# Editing a minibinder against a DUF3168 domain-containing protein

Target, a DUF3168 domain-containing protein: MPDPSVALQEAIFARLQAEVSCPVYDGAPMNADMPYVSIDREVSVNDSPISGRKREQRLLYLSVWSDAGGQAEVKRLNGEVIAALDERPLALEVGRAVSVRVIQSDAQRDADGITYQGSITVRVITTH

Starting minibinder: SRERMERLKEEALERARPLSNAARHQLSNMFNYLIRGEASEEQGRQMLDKVLEKHRGLFESAEAFEEMRRSHLETIREIAREAAEEARRRRQ

All structures and outcomes here are computed predictions, and real binding may differ.

## Helix 2 and its surroundings

Design 1 combines L19F, A22S, M30Q and K50A. Binder A22 rests on target W65 and T115, its backbone hydrogen-bonded to D110, and binder M30 meets target M30. L19 grazes target A111 and D112, and K50 grazes target N31.

The ranking holds about level, so the starting design remains the incumbent. S22 keeps alanine's contacts and adds hydrogen bonds to target D110 and D112, Q30 still meets target M30, and F19 and A50 make no lasting contact. Extra hydrogen bonds bring no net gain here.

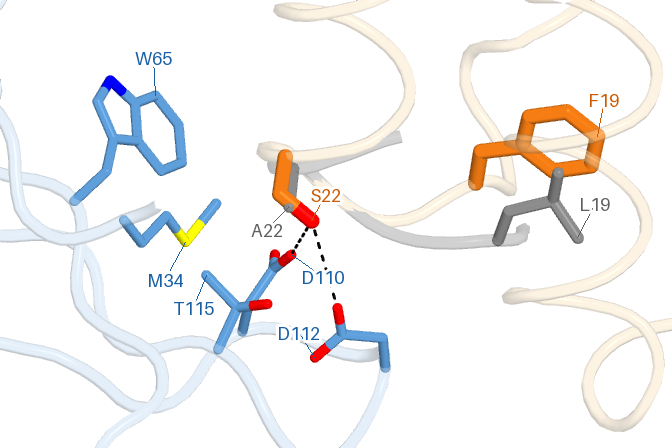
A22S and L19F, with old side chains gray, new ones orange, and target residues including W65, D110 and D112 blue. Here and below, any dashes link polar atoms that lie close in one sampled model; only those that persist from model to model count as bonds in the text.

Design 2 makes Q43F in helix 3, where the glutamine just brushes target M30. It ranks worse. The binder cannot be placed reliably, so contacts offer no explanation.

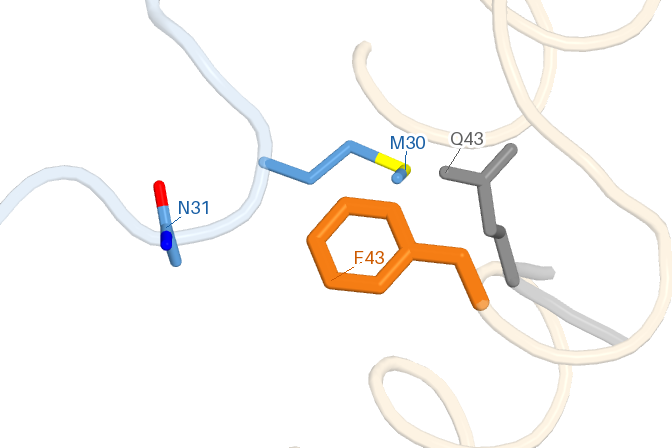
Q43F beside target M30 and N31.

Design 3 pairs H25M with N29W in helix 2. H25 lies against target Y36 and W65 and hydrogen-bonds to both, while N29 bonds to the target backbone at A28 and P29. The pair ranks far worse, with no dependable binding arrangement. Tryptophan may be too bulky so near the target backbone, but neither edit is tested alone.

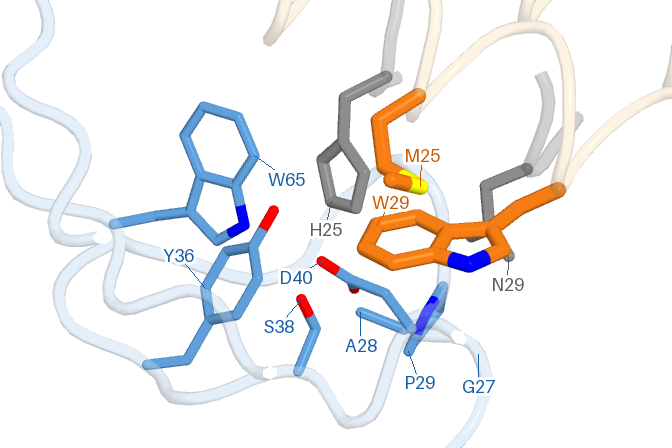
N29W and H25M with target A28, P29, Y36 and W65.

Design 4 tries N21T and N29S. N21 hydrogen-bonds to target Q117 and, through its backbone, to D110; N29 holds the target's A28 and P29 backbone. The ranking is about unchanged. T21 retains only the D110 bond, S29 bonds to and leans on target A28, and binder K50 gains a salt bridge to target D33. Small polar residues seem tolerable at both positions.

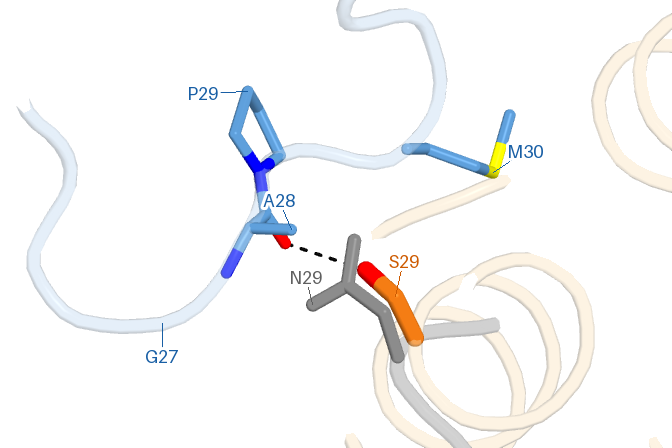
N29S beside target G27, A28, P29 and M30.

Design 5, H25L, replaces the histidine bonded to target Y36 and W65. It ranks about even with the incumbent, which stays. Leucine touches only W65, binder N21 loses its bond to target Q117, and binder K50 again pairs with target D33. Nonpolar contact with the tryptophan may suffice in this background.

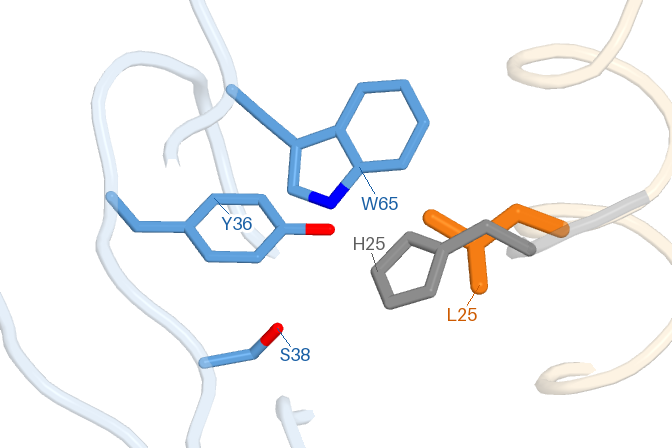
H25L with target Y36, S38 and W65.

## Around the target's D110–T115 loop

Design 6 makes H55R in helix 3, where histidine touches and hydrogen-bonds to target D112. It ranks far better and becomes the incumbent. Arginine forms a salt bridge with D112, and binder S20 settles against target D110. Histidine is mostly uncharged at neutral pH, so arginine's lasting positive charge probably suits this acidic loop better.

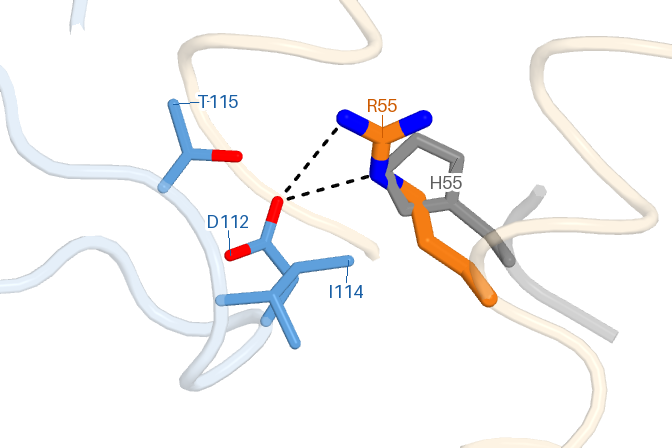
H55R with target D112, I114 and T115.

Design 7 combines S20G and L58K. S20, in the loop before helix 2, lies along target D110, A111 and D112 and hydrogen-bonds to D112, which helix 3's L58 also touches.

This ranks better, and both edits carry forward. G20 only skims the target loop, K58 stays against D112, and binder H25 loses its hydrogen bond to target W65. Glycine may ease the turn, or lysine may complement the nearby negative charge; their effects are not separated.

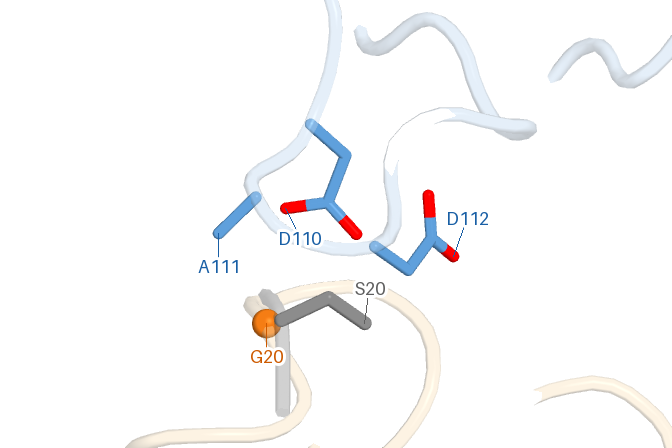
S20G beside target D110, A111 and D112.

Design 8 makes G20R, A22L, A39Y and K58L. In the incumbent, G20 skims the acidic loop, A22 sits on target W65 and T115, loop residue A39 meets target M30, and K58 meets target D112. The result ranks far worse and yields no trustworthy placement. Crowding is plausible, since three small residues become large, but no single edit can be blamed.

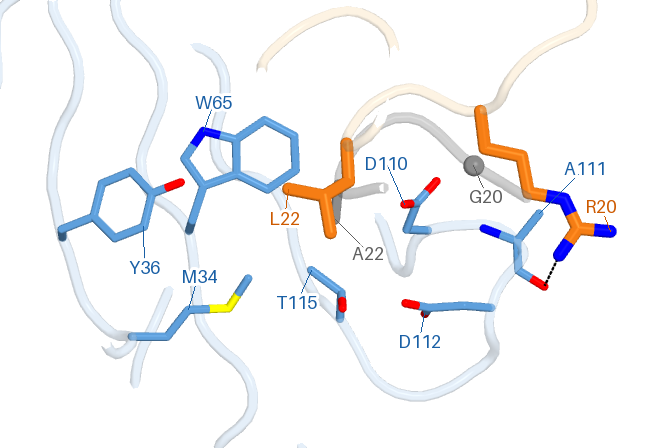
A22L and G20R with target W65, D110, D112 and T115.

Design 9 pairs A22L with H25R. Both old residues touch target W65, and H25 also hydrogen-bonds to target Y36. It ranks far worse. L22 reaches target M34 and R25 forms a salt bridge with target D40, but binder N21 comes off target W65 and binder A39 off target M30. The larger side chains may shift the binder enough to outweigh their new contacts.

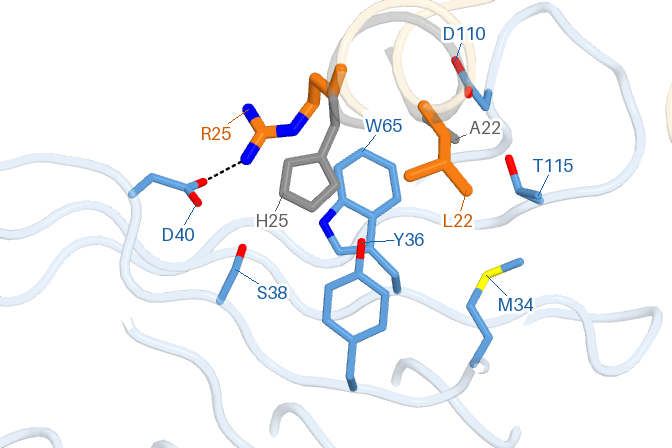
A22L and H25R with target M34, Y36, D40 and W65.

Design 10 applies G20S, R55H and K58L, which restore starting residues, along with M47V. G20, R55 and K58 all border target D112, R55 through its salt bridge, while M47 rests on target M30.

Against the incumbent it ranks far worse. S20 and L58 touch D112, V47 still meets target M30, and H55 offers a hydrogen bond in place of the salt bridge. Losing positive charge here is a likely cause, consistent with design 6, though the other edits may contribute.

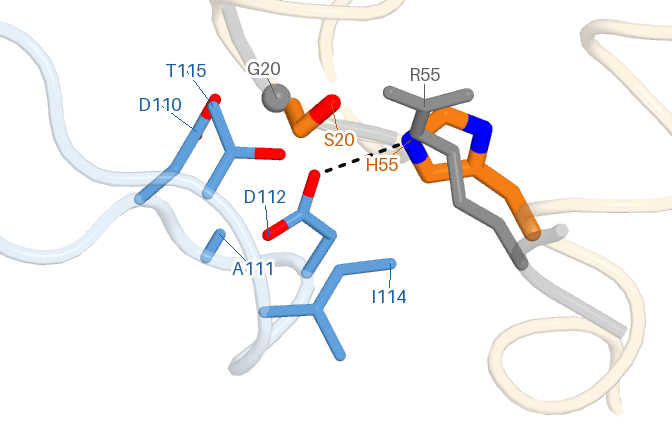
R55H and G20S with target D110, D112 and I114.

## Helix 2 and the flanking contacts

Design 11 is N21R. The asparagine leans on target W65 and hydrogen-bonds to D110 and Q117. The ranking barely moves, and the incumbent keeps N21. Arginine gives up W65 but preserves the hydrogen bonds, suggesting room for a longer polar side chain.

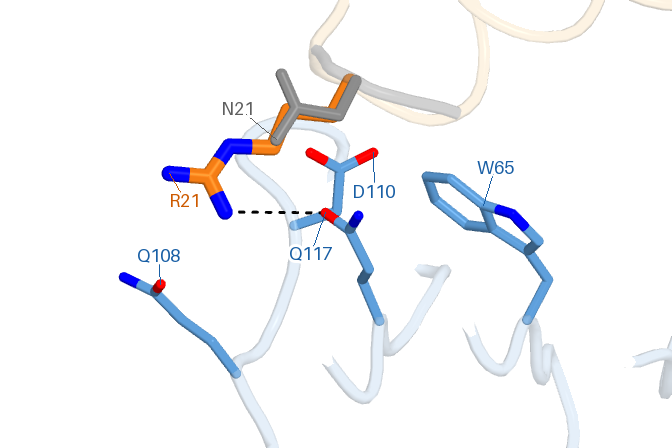
N21R with target W65, Q108, D110 and Q117.

Design 12 brings together P18G, Y33H, K50E and K54R. Y33, in helix 2, lies on target P29 and M30. In helix 3, K54 touches target I114 and forms a salt bridge with D67, while K50 grazes target N31. P18, in helix 1, has no stable target contact.

The design ranks better, and all four edits enter the incumbent. H33 keeps tyrosine's contacts and adds a hydrogen bond to the backbone of target A28, against which binder N29 now also rests. R54 preserves lysine's interactions; G18 and E50 have no consistent target partner. A closer fit along the target's A28–M30 loop could explain the gain, but no edit is isolated.

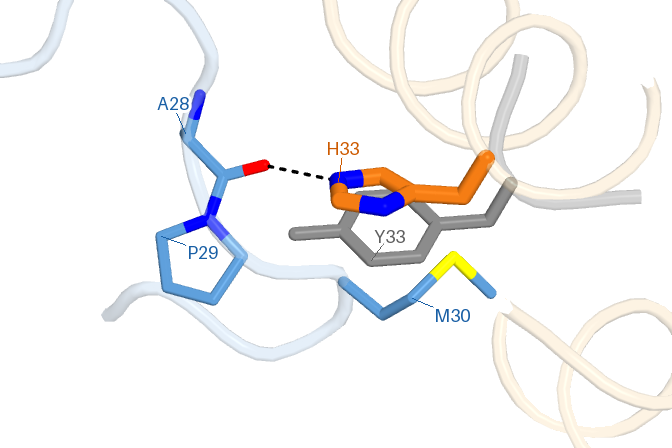
Y33H beside target A28, P29 and M30.

Design 13 makes H25V, removing a ring that sits against target Y36 and W65 and hydrogen-bonds to Y36. It ranks worse. Valine touches only W65, and at target A28 the binder loses N29's packing and H33's hydrogen bond. Leucine gives up Y36 without penalty in design 5, so valine's shorter reach or lower helix propensity may matter more, although the backgrounds differ.

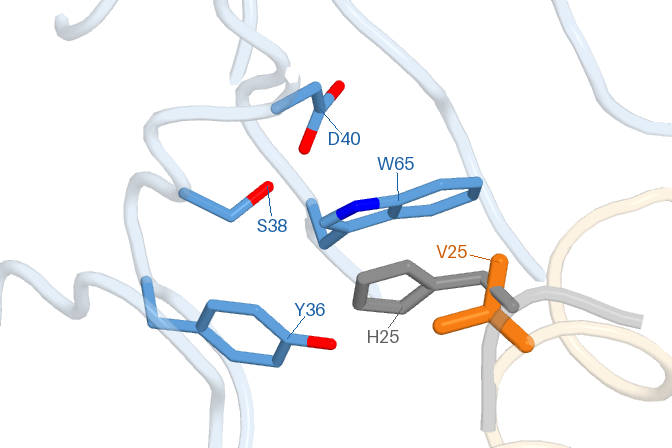
H25V with target Y36, S38, D40 and W65.

Design 14 combines N21F and H25N. Both old side chains touch target W65, with N21 bonded to target Q117 and H25 to target Y36. The combination ranks worse. F21 keeps only its backbone bond to target D110; N25 still touches W65 and bonds to Y36 but no longer lies against it. Either lost polarity at 21 or reduced packing at 25 could be responsible.

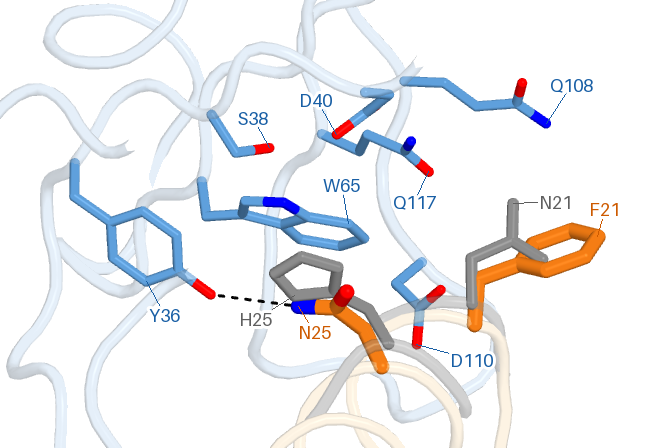
H25N and N21F with target Y36, W65, D110 and Q117.

Design 15 introduces A22D and G44S. A22 nestles against target W65 and T115 beside D110, and G44, in helix 3, lightly contacts target M30. It ranks far worse, leaving the binder's position uncertain. Aspartate may be repelled by the acidic loop, though an effect of G44S cannot be excluded.

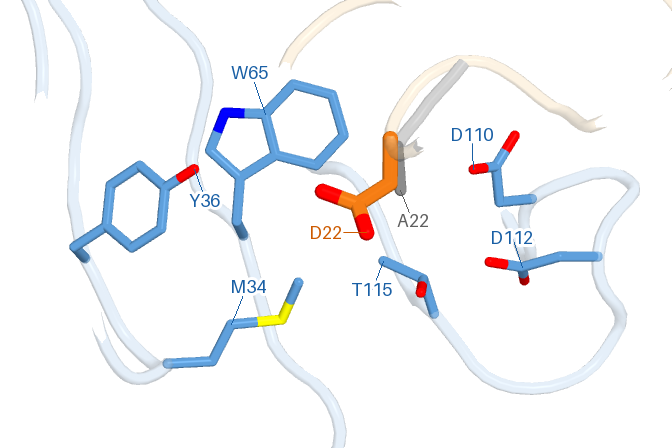
A22D with target W65, D110, D112 and T115.

Design 16, N21I, replaces the asparagine that contacts target W65, D110 and Q117. This single edit ranks far worse. Isoleucine retains W65 and the backbone bond to D110 but loses Q117, and binder H25 stops packing against target Y36. The Q117 bond also disappears without penalty in designs 4 and 5, so its loss alone is an unlikely explanation. A bulky nonpolar side chain may fit poorly in these polar surroundings.

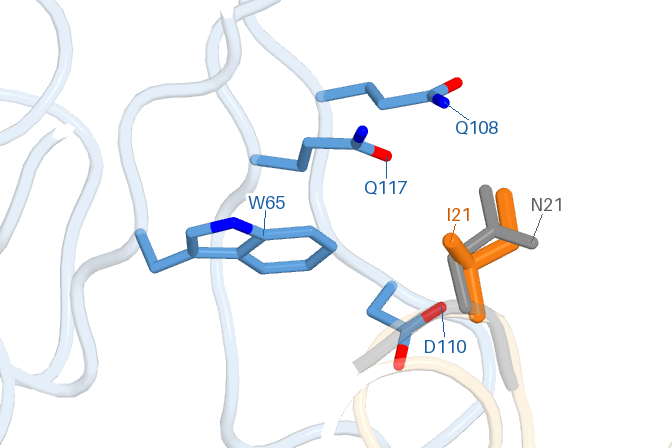
N21I with target W65, Q108, D110 and Q117.

## The whole interface

The best overall is design 12, carrying P18G, S20G, Y33H, K50E, K54R, H55R and L58K. It ranks far better than the start, and its interface is predicted with confidence.

Final sequence: SRERMERLKEEALERARGLGNAARHQLSNMFNHLIRGEASEEQGRQMLDEVLERRRGKFESAEAFEEMRRSHLETIREIAREAAEEARRRRQ

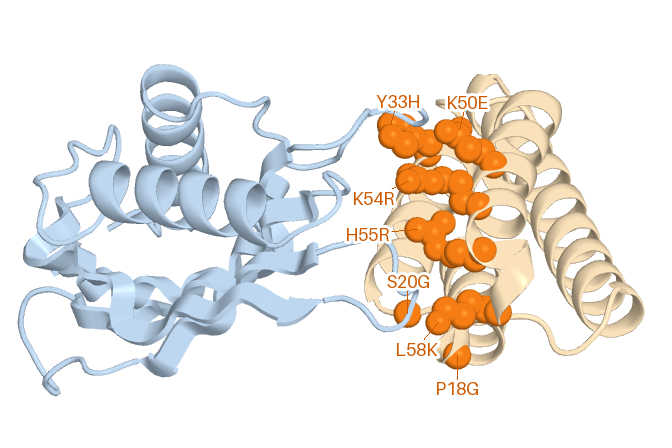
The final complex, with the target pale blue, the binder pale orange, and side chains that differ from the start as orange spheres.

The predictions favor positive charge on helix 3 facing the target's aspartates. Arginine at binder position 55, paired with target D112, has the clearest support. R54 pairs with target D67, and K58 touches target D112 and bonds to the A111 backbone, though both arrive alongside other edits.

On helix 2, they favor a polar residue at 21 near target Q117, and a small uncharged one, alanine or serine, at 22 against target W65 and T115. The backbone at both positions holds target D110. Histidine suits 25 beside target Y36 and W65, with leucine tolerated in the starting background. Binder N29 and H33 supply hydrogen bonds to the target backbone around A28, while binder M30, A39 and M47 give target M30 a nonpolar surface.

The predictions disfavor isoleucine at 21, valine at 25 and phenylalanine at 43. With less certainty, because the edits come in combinations, they also argue against phenylalanine at 21, bulk or negative charge at 22, arginine at 25 and tryptophan at 29.